Client: The target is a plasmid stabilization system protein from Pseudomonadota, and the site is a helical stretch of its surface. The binder is a nanobody, numbered sequentially rather than by an antibody scheme.

Target: MPAKPRLEWRPQASADLLQIVATIANDNPDAAQALKDEIEAKVGKLPDHPKLYKPSVRVKGLRELVVRSNYIVFYRESLERVEVVNVIHARRQLPPKGGRA

Starting binder: QVQLQESGGGLVQAGSSLRLACAATGSSISGYIVGWYRQAPGKQRGMVAIISGSGVAFYADSVKGRFTISRDNAKNTVYLQMNSLKPEDTATYYCHALDSGGRRLGGDRPDYWGQGTQVTVSS

Modelled complex:
Amino acid sequence: MPAKPRLEWRPQASADLLQIVATIANDNPDAAQALKDEIEAKVGKLPDHPKLYKPSVRVKGLRELVVRSNYIVFYRESLERVEVVNVIHARRQLPPKGGRA
Amino acid sequence: QVQLQESGGGLVQAGSSLRLACAATGSSISGYIVGWYRQAPGKQRGMVAIISGSGVAFYADSVKGRFTISRDNAKNTVYLQMNSLKPEDTATYYCHALDSGGRRLGGDRPDYWGQGTQVTVSS
Repeated sequence: MPAKPRLEWRPQASADLLQIVATIANDNPDAAQALKDEIEAKVGKLPDHPKLYKPSVRVKGLRELVVRSNYIVFYRESLERVEVVNVIHARRQLPPKGGRA
Repeated sequence: QVQLQESGGGLVQAGSSLRLACAATGSSISGYIVGWYRQAPGKQRGMVAIISGSGVAFYADSVKGRFTISRDNAKNTVYLQMNSLKPEDTATYYCHALDSGGRRLGGDRPDYWGQGTQVTVSS
């Protein structure tokens, strides 16, 4: 029996990530790859800790994984799966989430 | 403004190759970010590949190692080379461009999808 939920990316979330990193790659290919790797690595850990990040106040029913204070991964969790719904680049740095530094 | 036209689709057997072209008219495609997307009936449109204005490519996991996106600014065209085609690659394929800052082509209309080019892969 599976010990943890499966990770799935919606087509839109995959497109979001690729559009973000392609834009960065215009000026800095290494930074684009580093961001892609960091987002994928953090998302890849979600099945181990599906409720680690707080519920979104922006989008009801989703949770927010914030990367580098200005990228938001919206995801939903259930016993069966973790579903990545969107990846958004905020134009301004976001305040910290979760009540810690 | 730049207008894009997809071509190169067809009906092929599994294992075959096709090369799609996204030809630009009206102005230069140089510096634009160009993505290839696909949509099968009853499914959501998904990105398969994207190439930065500087020529750096990224791929969806489902096509890595089989598809290659490239640009030829002298011909004002972006290509998608599709190798080892599978029945699940069957879809209408579309190209779309963003400016160098990732902003929509054509002002206030961020998503204008043309007619696309049909790829059908039989088993």

Consultant: All the structures and binding outcomes here are computer predictions, not measurements.

Client: In the first round, does L98S+R103H weaken binding?

Consultant: Yes, it is predicted to. In the binder's CDR3, L98 rests against target Q19, whereas S98 finds no lasting contact. R103 sits near the target's like-charged R91, while H103 grazes target T23 and D27. Lost leucine packing may be the cost, but the substitutions come together. Neither is kept.

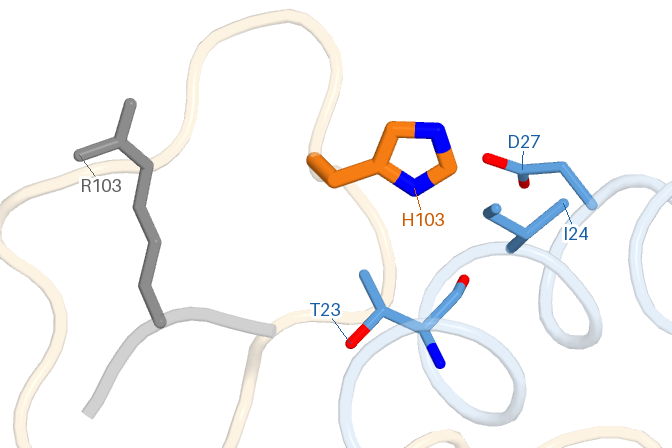
R103H is shown near target T23, I24 and D27, with the old side chain gray, the new one orange and target residues blue. Throughout, dashed lines are the polar contacts of just the one model drawn; only those that persist from model to model count as bonds in the text.

Client: Could you tell me whether R103N improves affinity?

Consultant: No, predicted affinity drops sharply. Removing a positive charge near target R91 sounds helpful, yet the binder can no longer be placed reliably. The contacts don't explain this.

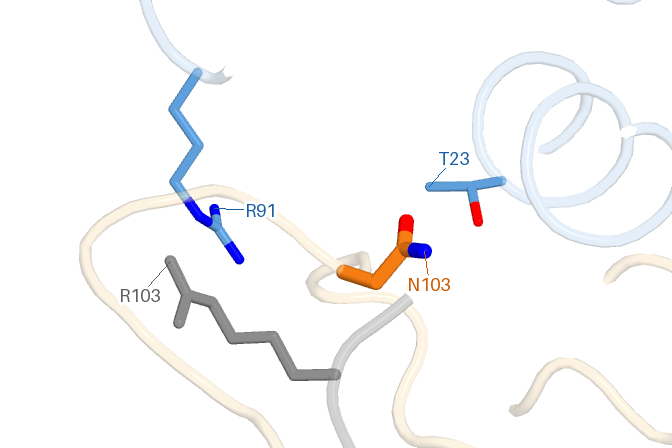
R103N is shown with target T23 and R91.

Client: Tell me plainly whether Y59F+S100K helps or harms binding.

Consultant: It helps in the prediction, and becomes the running best. Before and after, binder position 59 in CDR2 only brushes target L18, and position 100 in CDR3 brushes target T23 and N26, so the contacts offer no clear reason.

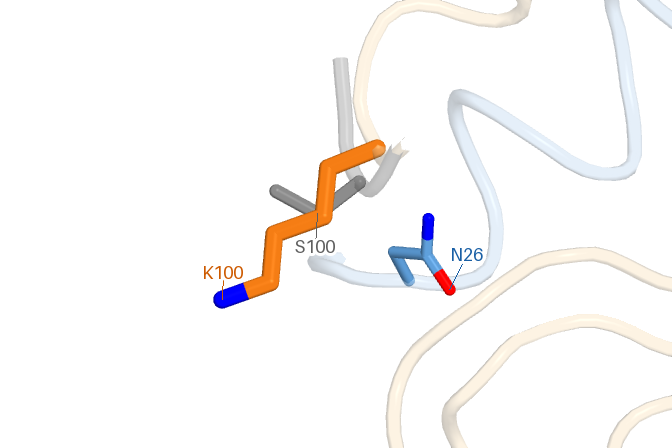
S100K is shown beside target N26.

Client: Is F58H a gain-of-affinity substitution?

Consultant: No, it greatly reduces predicted affinity. The binder's F58 lies against target V21, A22, A25 and K36. Histidine gives no dependable pose, probably because a smaller, polar ring suits this largely nonpolar patch poorly.

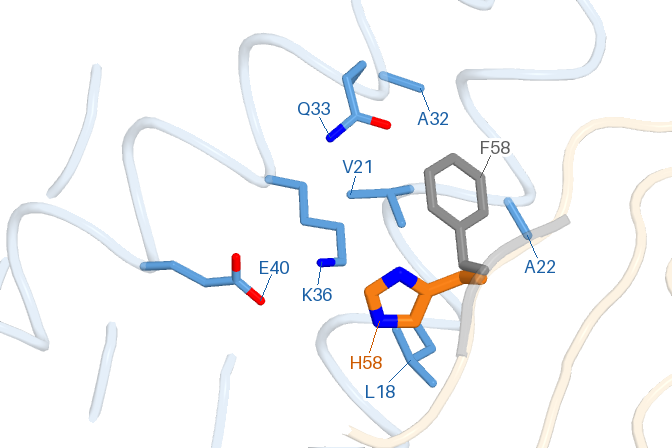
F58H is shown among target L18, V21, A22 and K36.

Client: Does I50S+F59M weaken binding?

Consultant: Yes, modelled binding is far weaker, and the pose is uncertain. The binder's I50 covers target L18, Q19 and A22, which a small polar serine probably cannot do. F59M, at the interface's edge, may also contribute.

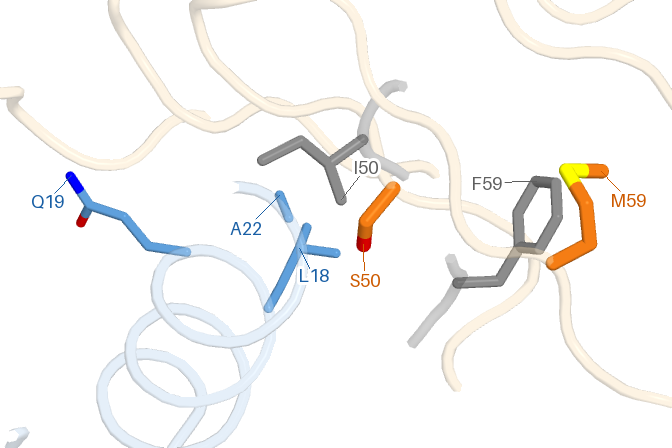
I50S+F59M is shown with target L18, Q19 and A22.

Client: Would you say whether I33F+F58W improves affinity?

Consultant: No, computed affinity falls steeply, with no trustworthy pose. I33, in the binder's CDR1, meets target A22 and T23, and binder F58 also meets A22. Two bulkier side chains may crowd the helix, though I can't separate their effects.

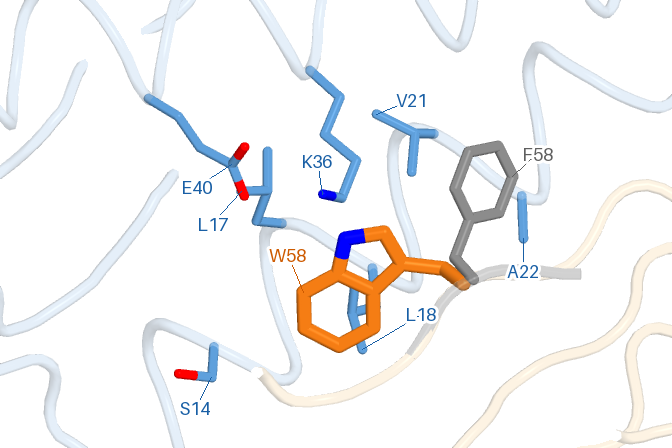
F58W is shown among target L18, V21, A22 and K36.

Client: Does I50W+K100Q help or harm?

Consultant: It harms predicted binding badly, leaving the placement unresolved. Tryptophan may be too large for isoleucine's space against target L18, Q19 and A22, and the binder loses its lysine at the same time.

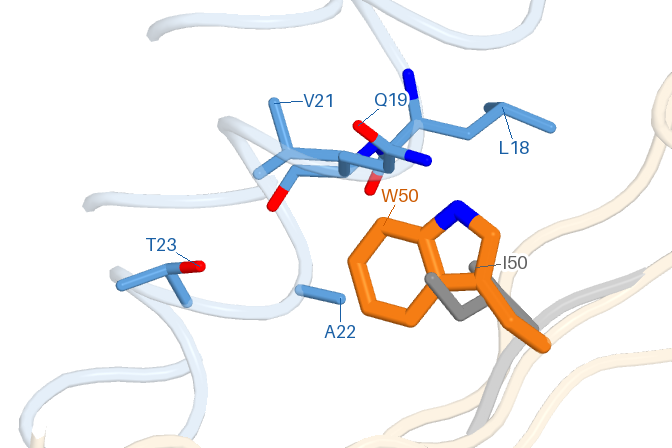
I50W is shown with target L18, Q19 and A22.

Client: Does G53R+F58M bring a gain in affinity?

Consultant: No, a large loss is predicted. The binder's G53 backbone hydrogen-bonds to target N26, while R53 holds no stable contact. Binder M58 keeps target K36 but trades V21, A22 and A25 for L17 and L18. The binder shifts, its M47 losing target A15 and Q19, and its I50 losing Q19. Either substitution could be responsible.

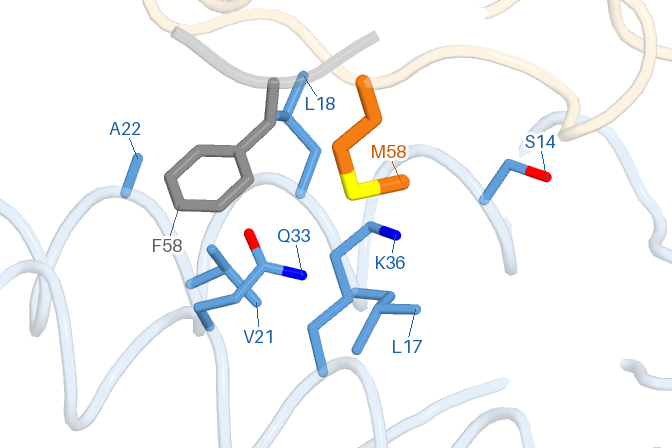
F58M is shown among target L17, L18, V21 and K36.

Client: Does F59S weaken binding?

Consultant: Yes, it is expected to. Both side chains merely skim target L18, so contacts don't account for it. Perhaps the ring supports the binder's own structure next to F58.

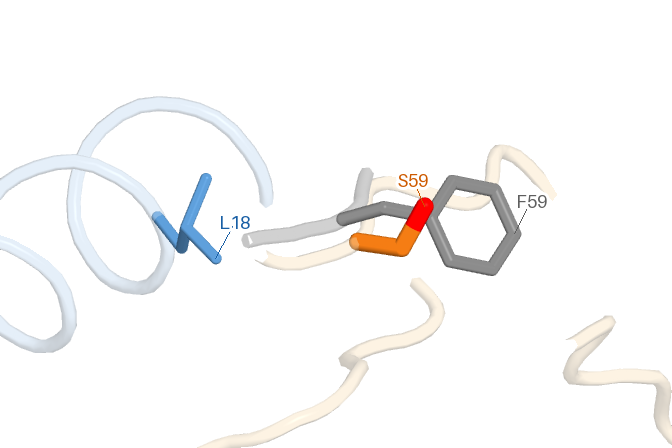
F59S is shown beside target L18.

Client: I'd like to know whether F58Y improves affinity.

Consultant: No, predicted affinity drops a long way. Tyrosine keeps target V21, A22 and K36, but exchanges A25 for L18. I infer that its extra hydroxyl is hard to accommodate on this nonpolar patch.

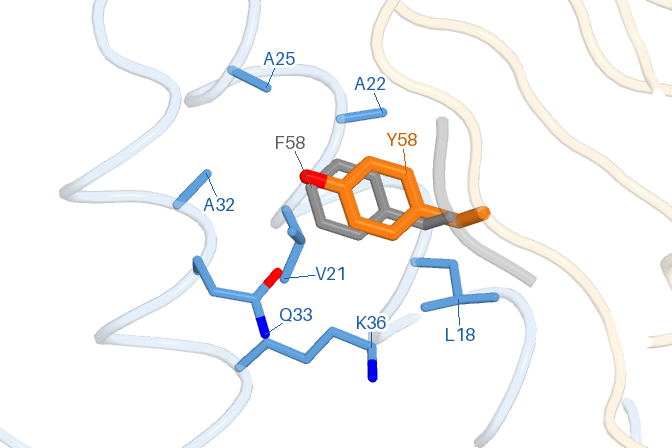
F58Y is shown among target L18, V21, A22, A25 and K36.

Client: Plainly, does K100S help or harm?

Consultant: It harms modelled binding greatly. The restored serine grazes target T23 but no longer N26. Since binder F59 stays, this points to the lysine as the source of the earlier gain, although such light contacts hardly explain the size of the effect.

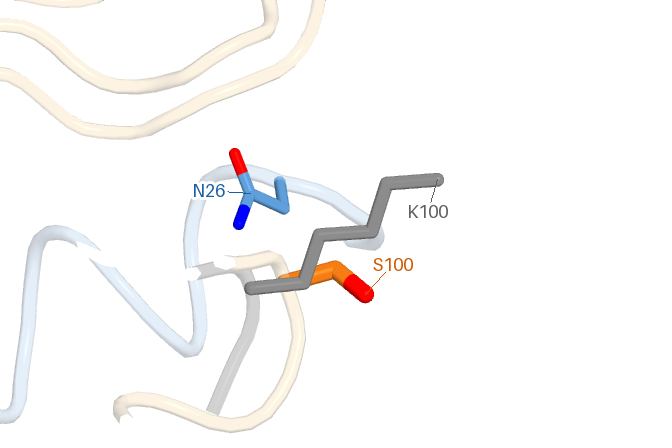
K100S is shown beside target N26.

Client: Is S52T a gain-of-affinity substitution?

Consultant: No, computed affinity is much lower. The binder's S52 sits against target A25, and threonine yields no convincing pose. There may be no room for a branched side chain so close to the helix.

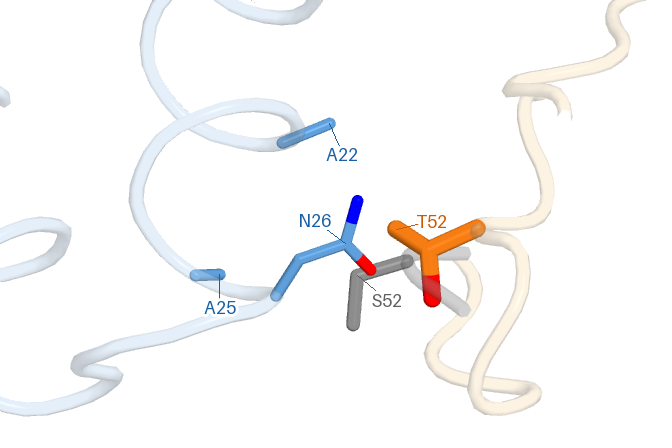
S52T is shown with target A22, A25 and N26.

Client: Does K100S+G101S weaken binding?

Consultant: Yes, in the prediction it does. Binder position 100 again loses its light touch on target N26, while position 101 skims target T23 either way. The loss is milder than with K100S alone, so G101S may compensate partly, for no reason evident in the contacts.

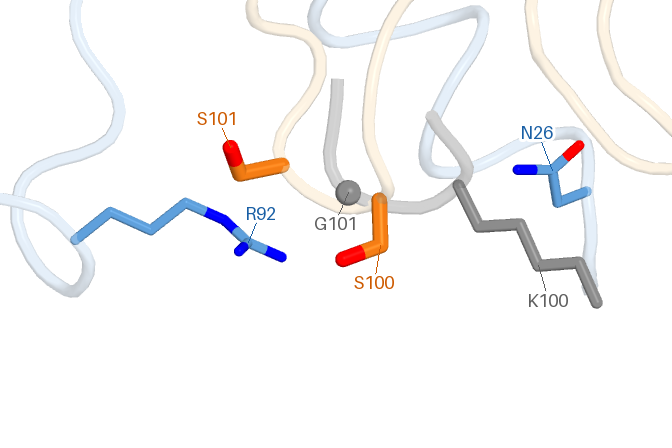
K100S+G101S is shown with target N26 and R92.

Client: Could you say whether S54D improves affinity?

Consultant: No, expected affinity falls heavily, and no reliable pose emerges. The binder's S54 hydrogen-bonds to the backbone of target A25. Aspartate's side chain cannot donate such a bond, and its charge probably sits poorly near backbone carbonyls.

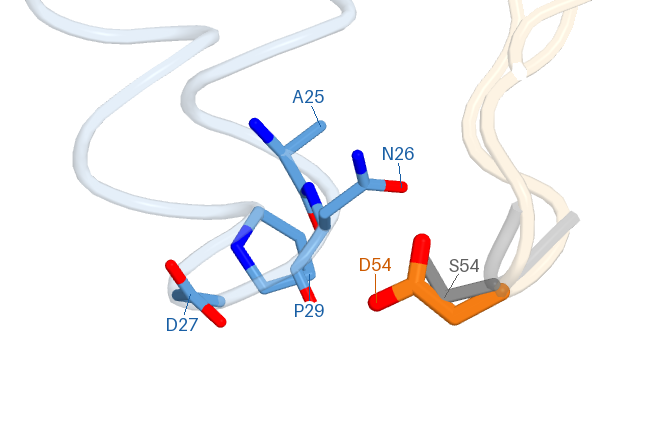
S54D is shown with target A25, N26, D27 and P29.

Client: Tell me whether G53A helps or harms.

Consultant: It helps predicted binding, and joins Y59F+S100K in the running best. The backbone hydrogen bond to target N26 persists. Alanine is less flexible than glycine, so it may steady CDR2 in the shape that makes that bond.

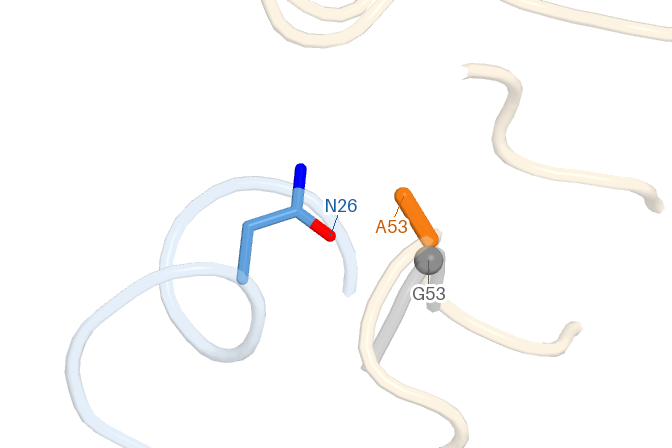
G53A is shown beside target N26.

Client: Is I33L+S52L a gain-of-affinity pair?

Consultant: No, it cuts modelled affinity severely and leaves the pose in doubt. In the running best, binder I33 meets target A22 and T23, and binder S52 meets target A22 and A25. Leucine at 52 could crowd the helix, as threonine may, but I33L could matter too.

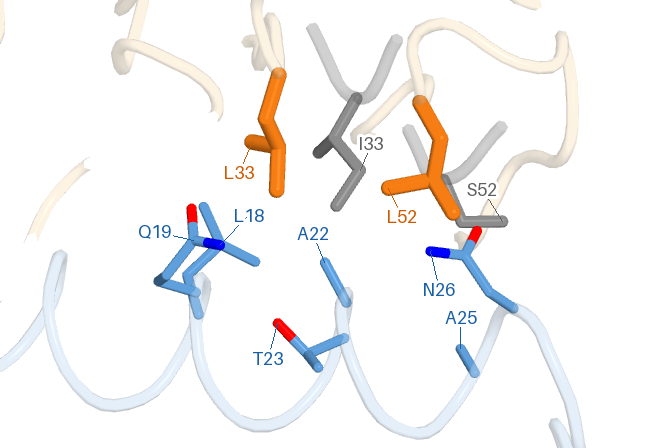
I33L+S52L is shown with target A22, T23, A25 and N26.

Client: Does S54H+K100N weaken binding?

Consultant: Yes, by a wide predicted margin. Binder H54 still leans on target N26, but its hydrogen bond moves from the backbone of A25 to that of N26. Binder N100 brushes target T23 and N26 as lysine does. The moved bond, the lost charge or both may be to blame.

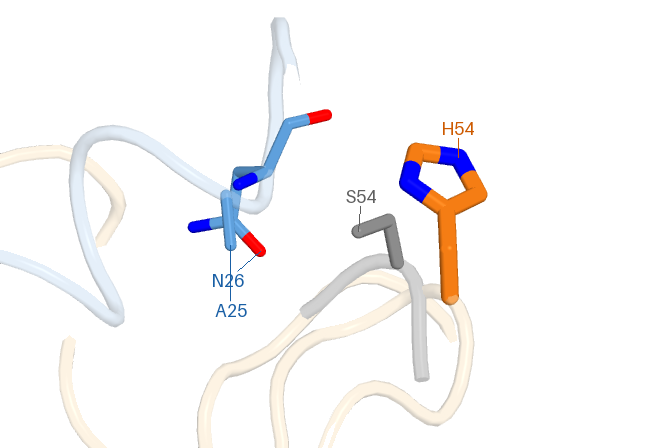
S54H is shown with target A25 and N26.

Client: Please tell me whether L98I+K100S improves affinity.

Consultant: No, computed affinity drops markedly. Binder S100 and S54 gain hydrogen bonds to target N26, but packing is lost between binder 98 and target Q19, binder S52 and target A25, and binder S54 and target N26. The new bonds apparently don't repay the lost packing and lysine.

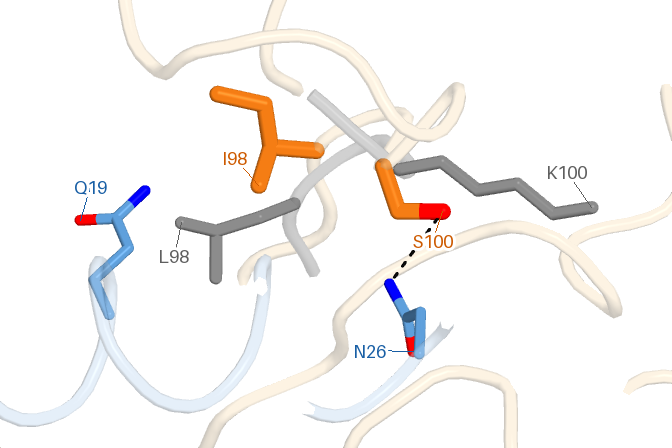
L98I+K100S is shown with target Q19 and N26.

Client: Does I50N help or harm?

Consultant: It does great harm to predicted binding. Asparagine retains target L18 but loses Q19 and A22, the binder shifts, and its L98 also leaves Q19. This suggests that a nonpolar side chain at 50 seats the wider interface.

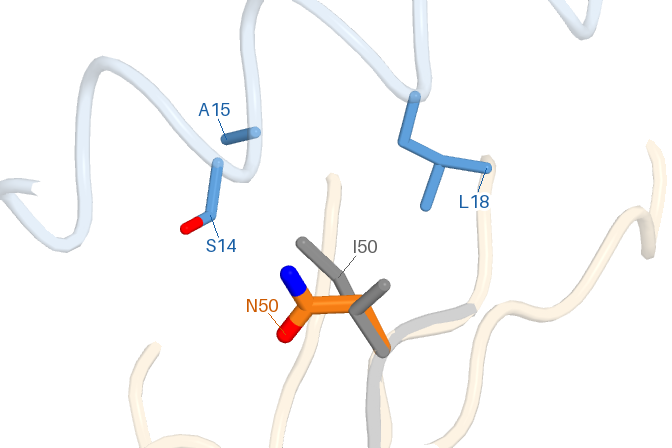
I50N is shown with target S14, A15 and L18.

Client: Which design comes out best overall?

Consultant: The one carrying G53A+Y59F+S100K. It is predicted to bind far better than the start, with a confidently modelled interface.

Final binder: QVQLQESGGGLVQAGSSLRLACAATGSSISGYIVGWYRQAPGKQRGMVAIISASGVAFFADSVKGRFTISRDNAKNTVYLQMNSLKPEDTATYYCHALDKGGRRLGGDRPDYWGQGTQVTVSS

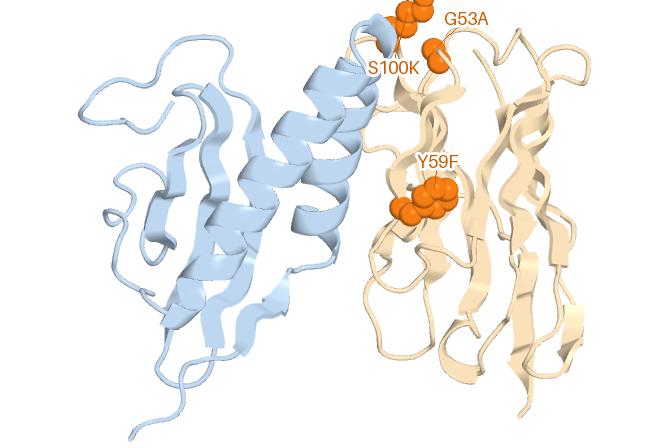
The whole final complex is shown with the target pale blue, the binder pale orange and side chains that differ from the start as orange spheres.

Client: So what does this target want from a binder?

Consultant: The predictions favor closely fitted nonpolar packing along the target helix from A15 to N26, largely from CDR2. On the binder, that means isoleucine at 50 and phenylalanine at 58, where even tyrosine fares badly. I33, M47, V56 and L98 extend the packing, and framework Y37 hydrogen-bonds to target Q19, though none of these five is varied alone.

Near target A25 and N26, they favor small binder residues: serine at 52, alanine at 53 and a hydrogen-bonding serine at 54. At the binder's periphery they prefer lysine at 100, an aromatic ring at 59 and arginine at 103, for reasons the contacts leave open. They argue against polar replacements at 50 or 58, extra bulk at 52, negative charge at 54, and assuming that a residue with little contact is free to change.